# Side-chain chemistry of a minibinder against muconolactone Delta-isomerase

An exposed β-strand beside a helix poses a mixed chemical problem. The strand's backbone needs hydrogen-bond partners, while the neighbouring surface mingles nonpolar groups with charged ones that are costly to bury. Muconolactone Delta-isomerase from Actinomycetota presents such a site to the 92-residue minibinder examined here.

Target sequence: MEFLVRTENTLPPDTPDDVRESLRKGERERAMQLRESGILKRLWRVPGRNATIGLYEAADPAELHDALVSLPMWKWMDITVEALATHPQEKAP

Starting binder sequence: SKLSAKEIEEEAKEIVKKNPRLRSFKFKKNDDGSLIFTWRYARKGSKEKPESKEKFVKELKKFAGGVDPKFAKKMLKSFVKIADKMAEEDKQ

In silico complex, binder last:
Amino acid sequence: MEFLVRTENTLPPDTPDDVRESLRKGERERAMQLRESGILKRLWRVPGRNATIGLYEAADPAELHDALVSLPMWKWMDITVEALATHPQEKAP
Amino acid sequence: SKLSAKEIEEEAKEIVKKNPRLRSFKFKKNDDGSLIFTWRYARKGSKEKPESKEKFVKELKKFAGGVDPKFAKKMLKSFVKIADKMAEEDKQ
Repeated sequence: MEFLVRTENTLPPDTPDDVRESLRKGERERAMQLRESGILKRLWRVPGRNATIGLYEAADPAELHDALVSLPMWKWMDITVEALATHPQEKAP
Repeated sequence: SKLSAKEIEEEAKEIVKKNPRLRSFKFKKNDDGSLIFTWRYARKGSKEKPESKEKFVKELKKFAGGVDPKFAKKMLKSFVKIADKMAEEDKQ
């Protein structure tokens, strides 16, 4: 199944700079791993917000959840998930 | 095999009880037969209030009645599995 996932990151503004950079590095590294495994298909930034849209592929919502929880910034994320189905036009001959 | 209303209600209560970050679940079937189902997690420690248990049960019943019964059962089991994992995370 494919899932469109919007994440808004609410890392506290008083987070020390070294902690923030460490979290950003770990987030980037984990996202790269998810892309290499084929779970994370594509990412977009949302202009004007500290937010990301990701296209994920997972067997079910529980597998998607495991991927999201594995992100270092998971606990500071507000997350909206929309499950996607194949559009009839994508099933063309 | 169709899920009973009692089974859906019991699973919905378990999902809400064990997943403190879950805020909403919405299901809609469009006129063209396509489905929209979405859910939302709020950050740990959020003061955003979740939808009532009654609203979750209502949305999950709409979902279970509006899709293939095997798919509905698979999806509900998946959300229960997430709730179990969230309950274990809260112990850490």

All structures, and the effects of all mutations, are inferred from computational predictions rather than measured.

In the starting model, the binder's second strand pairs with the target strand along Ile79, Val81 and Ala83. Binder loops meet the target from Trp74 to Asp78, and the binder's third helix lies against target Met1, Pro61, Ala62, His65 and Asp66. Each mutant is made from the best design so far and compared with it.

## 1. Positions 38 and 86

The mutant with methionine in place of Thr38 and histidine in place of Met86 is predicted to bind no differently from the starting design. On the strand, Met38 keeps contact with target Glu82 but loses Val81. On the helix, His86 still lies against target His65 and Trp74 and adds a hydrogen bond to His65. The exchange brings no net benefit, and neither mutation is kept.

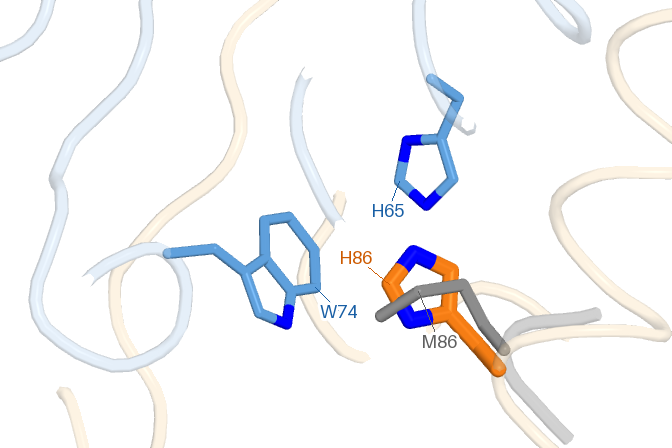
Histidine (orange) in place of Met86 (gray), with target His65 and Trp74 in blue. Each close-up shows one of several predicted models, with close polar atoms joined by dashes; only those that persist from model to model count as bonds in the text.

## 2. Positions 41 and 43

Leucine in place of Tyr41, with proline in place of Arg43, yields a tighter predicted binder. Leu41 preserves the backbone pairing with target Ile79 and shifts its side-chain contact to Trp74. In the loop, Pro43 gives up arginine's backbone hydrogen bonds and its salt bridge to target Asp78, but nestles against Thr10, Trp76, Met77 and Asp78. Binder Arg40 takes over the salt bridge, releasing its hydrogen bond to target Thr80. Compact nonpolar residues may fit this region better, though their contributions cannot be separated. Both are carried forward.

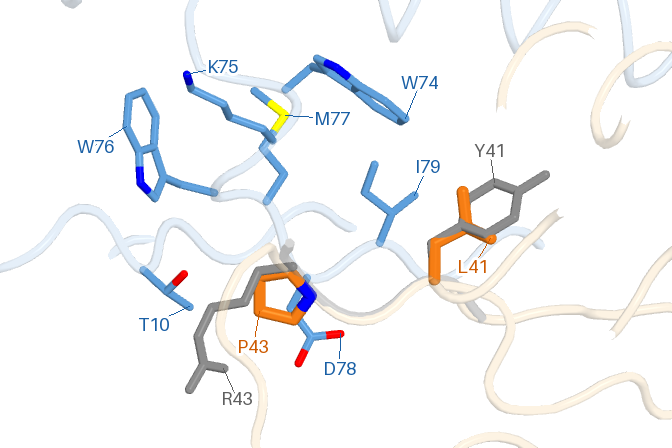
Leucine in place of Tyr41 and proline in place of Arg43, with target Thr10 and Trp74 through Ile79.

## 3. Positions 35 and 37

With tryptophan in place of Leu35 and leucine in place of Phe37, predicted binding improves. The large indole of Trp35 reaches target Ala85 from a strand position that had no stable contact. Leu37 loses side-chain contact with target Ala83 but keeps the backbone hydrogen bond. Elsewhere, binder Ile36 replaces Thr38 against target Glu82, and binder Ser78 gains a hydrogen bond to target Asp60. The benefit could be direct or indirect, and both mutations are kept.

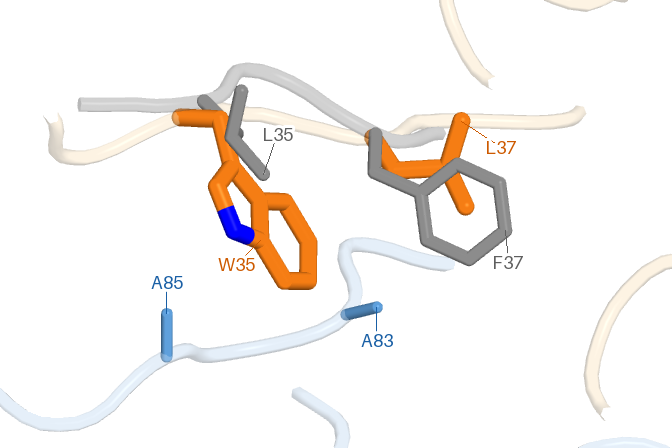
Tryptophan in place of Leu35 and leucine in place of Phe37, with target Ala83 and Ala85.

## 4. Positions 78 and 85

Isoleucine in place of Ser78, with asparagine in place of Lys85, is expected to cause a large loss of affinity. Both sit on the third helix. Ile78 touches target Asp60, Pro61 and Ala62, but has no hydroxyl to bond with Asp60 or the Ala62 backbone. The shorter, neutral Asn85 loses the salt bridge to target Asp66. Removing these polar partners plausibly explains the loss, and the mutant is set aside.

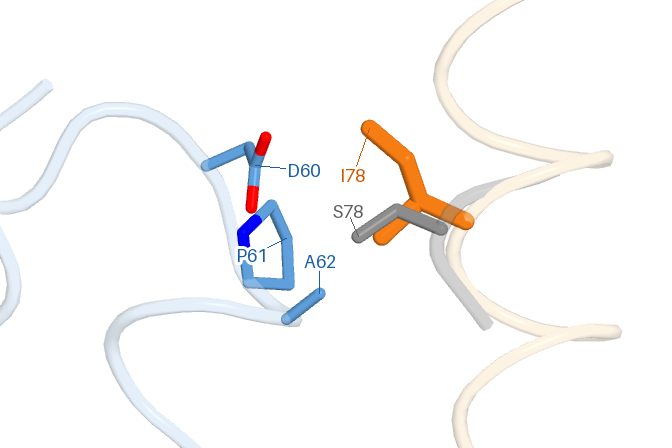
Isoleucine in place of Ser78, with target Asp60, Pro61 and Ala62.

## 5. Position 41

The mutant with phenylalanine in place of Leu41 is modelled to bind the target worse. The strand's hydrogen bonding to target Ile79 survives, but the side-chain contacts with Trp74 and Ile79 disappear. Binder Arg21 also loses its hydrogen bond to the backbone of target Met77. Since both side chains are nonpolar, shape is the likelier cause: a rigid ring seems to fit less well than a branched chain. Leu41 stays.

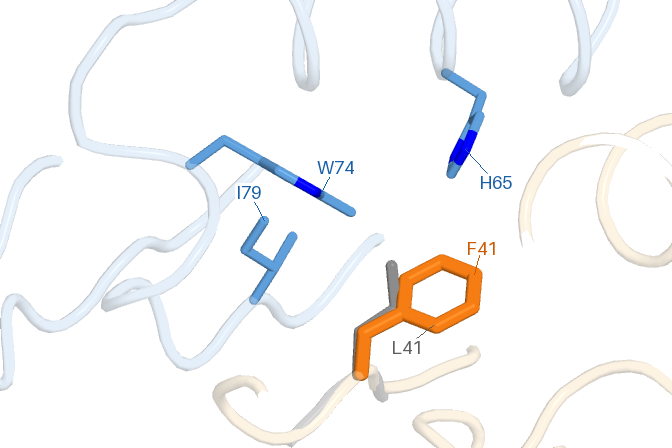
Phenylalanine in place of Leu41, with target His65, Trp74 and Ile79.

## 6. Positions 42 and 81

With arginine in place of Ala42 and histidine in place of Lys81, the mutant and the best design so far are predicted to bind alike. Loop residue 42 only grazes target Met77 in either form, and on the helix His81 rests against target Ala62 as lysine did. Neither contact appears to depend on charge. Neither mutation is retained.

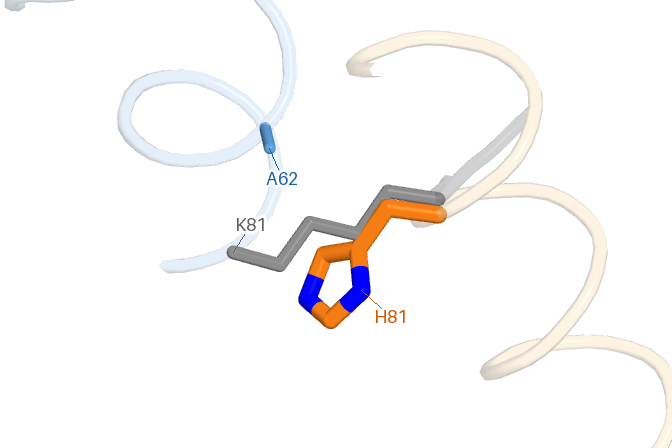
Histidine in place of Lys81, beside target Ala62.

## 7. Positions 40 and 79

The mutant with alanine in place of Arg40 and serine in place of Phe79 is a far weaker binder in the prediction. On the strand, Ala40 hardly reaches target Thr80, against which arginine lay. On the helix, the small, polar Ser79 loses the contact between phenylalanine and the ring of target Pro61. Each mutation removes packing surface, so either could be responsible. Both are dropped.

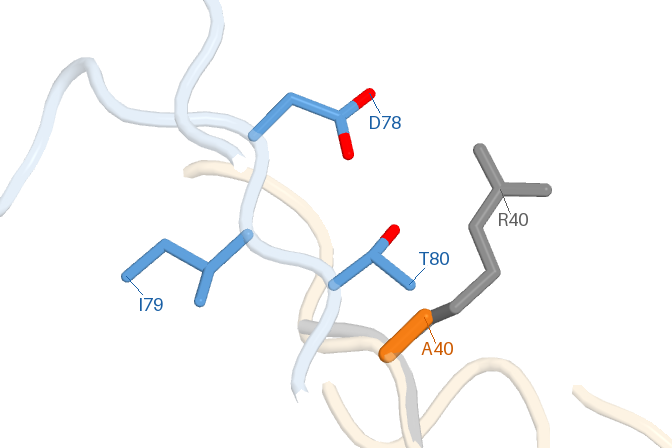
Alanine in place of Arg40, with target Asp78, Ile79 and Thr80.

## 8. Positions 37 and 38

Asparagine in place of Leu37, with phenylalanine in place of Thr38, yields a much looser predicted binder. Asn37 keeps the backbone pairing with target Ala83, and Phe38 settles against Glu82. Meanwhile, binder Ile36 and Leu41 lose their packing against target Glu82 and Ile79, respectively. These modest shifts do not readily explain so large a loss, which might instead reflect how the strand sits within the binder. The mutant is discarded.

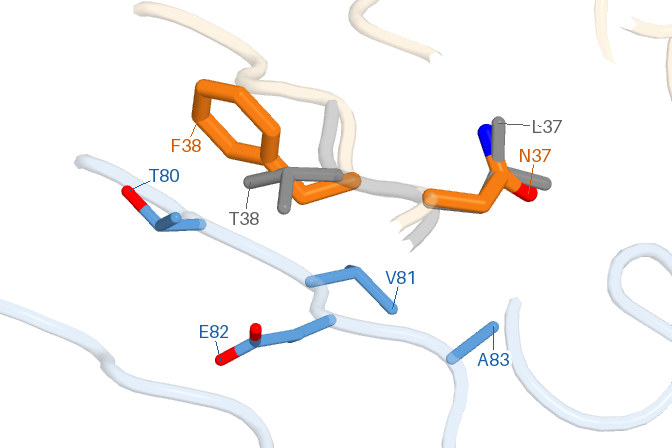
Asparagine in place of Leu37 and phenylalanine in place of Thr38, with target Thr80 through Ala83.

## 9. Positions 21 and 79

With methionine in place of Arg21 and valine in place of Phe79, computed binding worsens sharply. From its loop, Arg21 donates hydrogen bonds to the backbone of target Trp74 and Met77. Methionine cannot do so, and merely brushes Trp74. Val79 falls short of target Pro61, and binder Leu41 loses its packing too. This is the second large loss involving Phe79, though again in the company of another mutation. Neither change is kept.

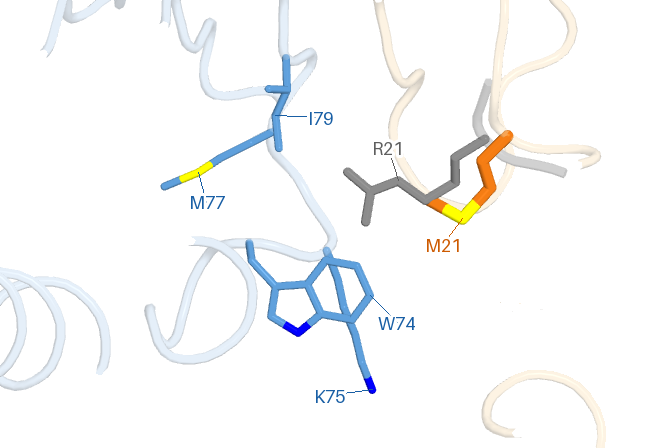
Methionine in place of Arg21, with target Trp74, Lys75, Met77 and Ile79.

## 10. Positions 35 and 41

Phenylalanine in place of Trp35, with tyrosine in place of Leu41, is expected to cost affinity. The smaller ring at 35 no longer reaches target Ala85, while Tyr41 retains target Ile79 but loses Trp74. The result agrees with mutant 5 in suggesting that aromatic rings suit position 41 poorly, although the change at 35 may contribute. Trp35 and Leu41 remain.

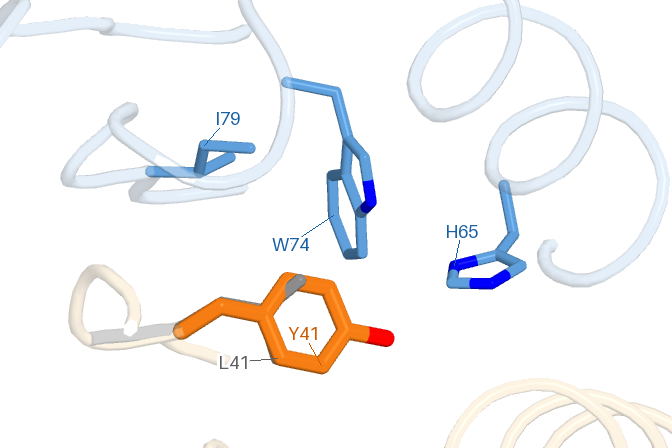
Tyrosine in place of Leu41, with target His65, Trp74 and Ile79.

## 11. Positions 32 and 74

The mutant with leucine in place of Asp32 and arginine in place of Lys74 is predicted to bind about as well as the best design so far. Loop residue 32 only skims the target near Pro88 in either form. On the helix, Arg74 loses lysine's marginal contact with target Ala59 and Asp60. Both positions appear peripheral, and the mutations are not adopted.

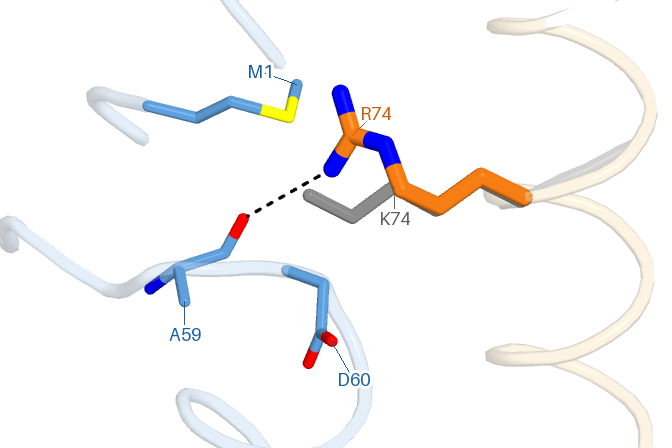
Arginine in place of Lys74, with target Met1, Ala59 and Asp60.

## 12. Positions 23 and 86

With asparagine in place of Arg23 and glutamate in place of Met86, the mutant matches the best design so far in computed binding. On the first strand, Asn23 gives up only a faint contact with target Asp78. Glu86 stays against target His65 and hydrogen-bonds to it, but loses Trp74. As in mutant 1, bonding to His65 brings no evident advantage. Neither mutation goes forward.

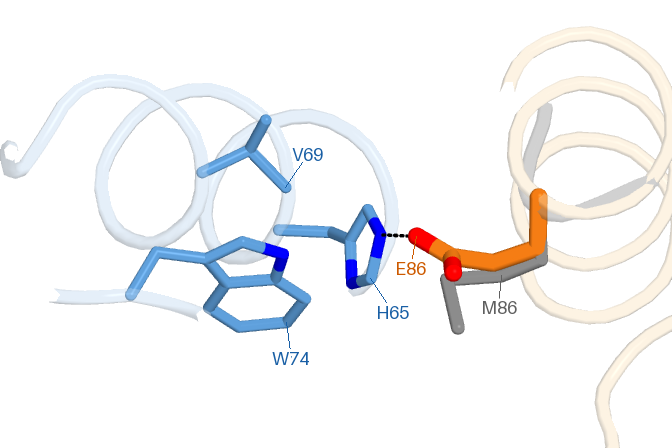
Glutamate in place of Met86, with target His65, Val69 and Trp74.

## 13. Position 40

The mutant with phenylalanine in place of Arg40 is predicted to be a weaker binder. Both side chains lie against target Thr80, so packing does not explain the difference. Charge may, because arginine can pair with nearby target Asp78, as in mutant 2, although that salt bridge is not present in every model. Arg40 is retained.

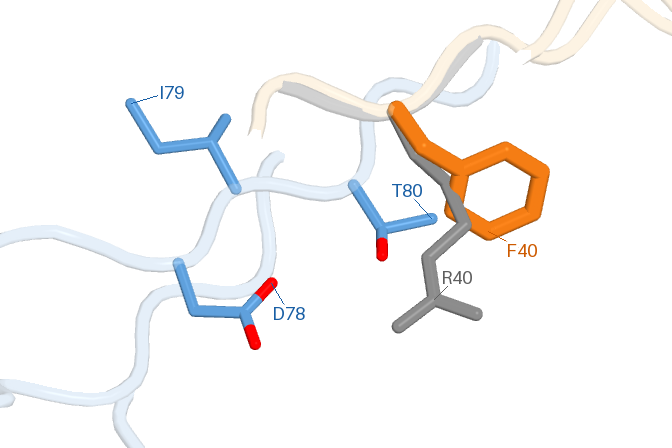
Phenylalanine in place of Arg40, with target Asp78, Ile79 and Thr80.

## 14. Positions 39 and 43

Isoleucine in place of Trp39, with asparagine in place of Pro43, yields a binder modelled as equivalent to the best design so far. Ile39 keeps the strand pairing with target Val81 but loses tryptophan's broad contact with Phe3, Pro61, Val81 and Ala83. Binder Leu41 also loses its packing. In the loop, Asn43 adds hydrogen bonds to target Met77 and Asp78, helped by donor groups that proline lacks. Polar gains may offset nonpolar losses, but neither mutation is tested alone, and neither is kept.

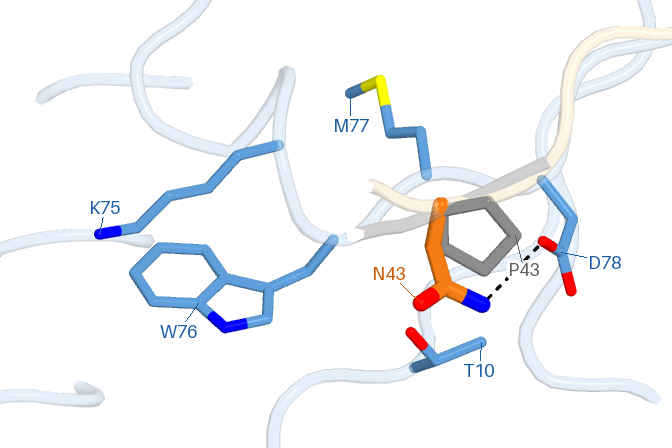
Asparagine in place of Pro43, with target Thr10 and Lys75 through Asp78.

## 15. Position 51

With leucine in place of Glu51, predicted binding improves. Neither side chain makes a stable contact with the target from this loop. Elsewhere, binder Thr38 and Pro43 gain contacts with target Glu82 and Met77, respectively. Target Lys75 loses its contact with binder Arg21, but also its proximity to the like charge of binder Lys44. The effect is presumably indirect, perhaps through loop conformation or the removal of a negative charge, and the contacts do not settle it. Leu51 is carried forward.

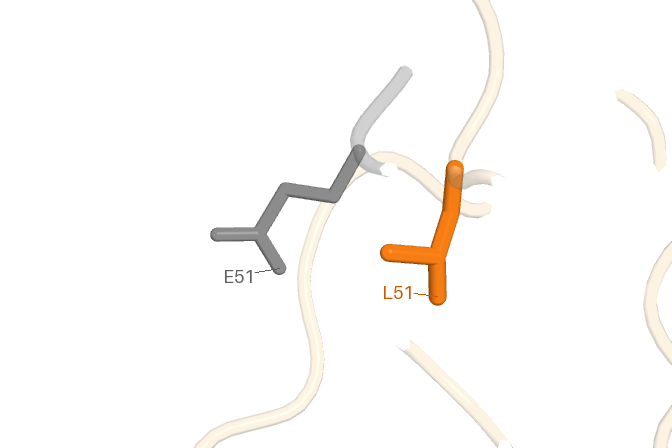
Leucine in place of Glu51, with no target residue near enough to be drawn.

## 16. Positions 75 and 86

Isoleucine in place of Met75, with tyrosine in place of Met86, is expected to make no real difference to affinity. Ile75 preserves the helix's nonpolar contact with target Met1 and Pro61. Tyr86 extends beyond target His65 to Val69 and Asp66, hydrogen-bonding to the latter, while binder Ser78 loses its bond to the backbone of target Ala62. Added contacts at 86 again bring no net gain, and the mutant is set aside.

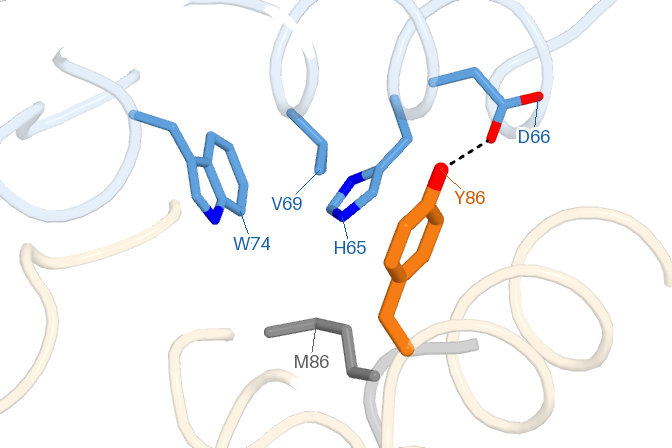
Tyrosine in place of Met86, with target His65, Asp66, Val69 and Trp74.

## 17. Positions 43 and 78

The mutant with valine in place of Pro43 and asparagine in place of Ser78 is computed to bind the target worse. Val43 touches the same target residues as proline. Asn78 keeps the hydrogen bond to the backbone of target Ala62 but loses the one to Asp60, which mutant 4 also lacked. That bond is a plausible cause, although valine may also make the loop less rigid. Both mutations are dropped.

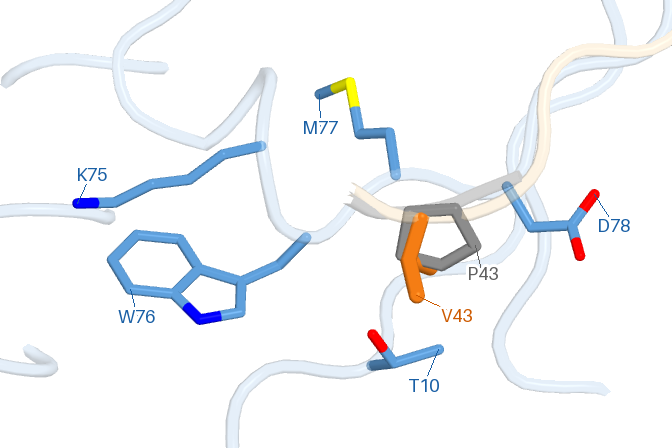
Valine in place of Pro43, with target Thr10 and Lys75 through Asp78.

## 18. Positions 36 and 85

With leucine in place of both Ile36 and Lys85, the mutant and the best design so far are predicted to bind equally well. On the strand, Leu36 makes fuller contact with target Glu82. Leu85 trades the salt bridge to target Asp66 for packing against His65, and binder Glu89 gains a hydrogen bond to target Trp74. The bridge thus seems replaceable when other contacts form. Neither mutation is adopted.

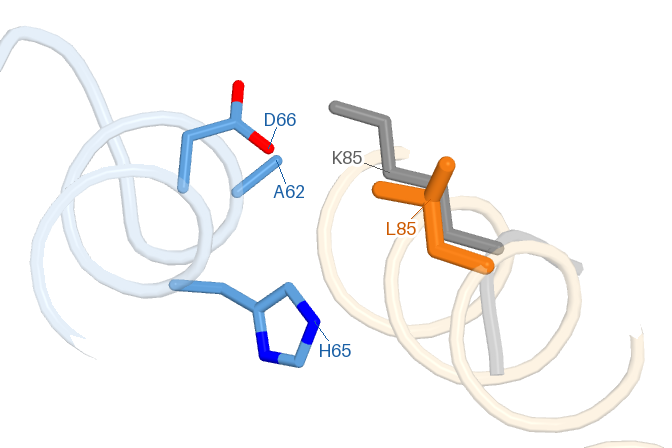
Leucine in place of Lys85, with target Ala62, His65 and Asp66.

## The best design and what the target favours

Mutant 15 ranks best overall, with a confidently modelled interface and predicted binding far better than the starting design's. It carries tryptophan in place of Leu35, proline in place of Arg43, and leucine in place of each of Phe37, Tyr41 and Glu51.

Its sequence is: SKLSAKEIEEEAKEIVKKNPRLRSFKFKKNDDGSWILTWRLAPKGSKEKPLSKEKFVKELKKFAGGVDPKFAKKMLKSFVKIADKMAEEDKQ

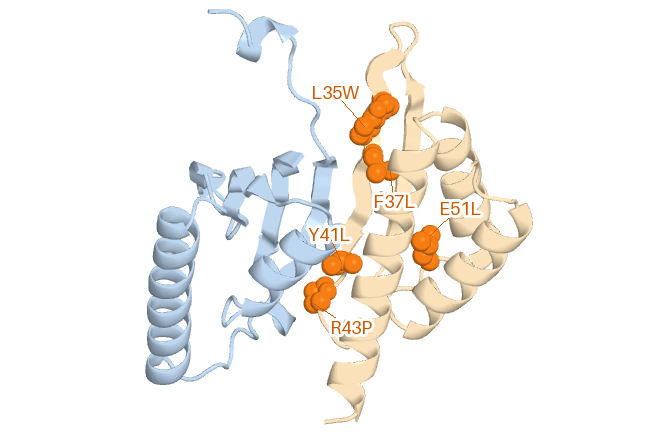
The whole final complex, with the target in pale blue, the binder in pale orange and side chains that differ from the start as orange spheres.

The predictions favour a binder strand whose residues 37, 39 and 41 pair with the backbone of target Ala83, Val81 and Ile79. Single mutations give the clearest side-chain preferences: arginine over phenylalanine at 40, near target Asp78, and leucine over phenylalanine at 41, beside target Trp74. Binder Trp35 and Leu37 are favoured as a pair, although Trp35 has no stable target contact in the final model. Binder Trp39 covers a nonpolar patch, yet isoleucine is tolerated there alongside Asn43.

In the binder's loops, the predictions favour a hydrogen-bond donor such as Arg21 facing the target backbone, proline at 43 in combination with Leu41, and leucine over glutamate at 51. On the helix, they favour the small hydroxyl of Ser78 beside target Asp60 and the large ring of Phe79 against target Pro61. The evidence for positions 21, 43, 78 and 79 comes only from double mutants.

Binder positions 75, 81 and especially 86 appear more permissive. The predictions argue against aromatic rings at 40 or 41, small residues at 79, replacing Ser78 or Arg21 at the cost of their hydrogen bonds, and combining asparagine at 37 with phenylalanine at 38.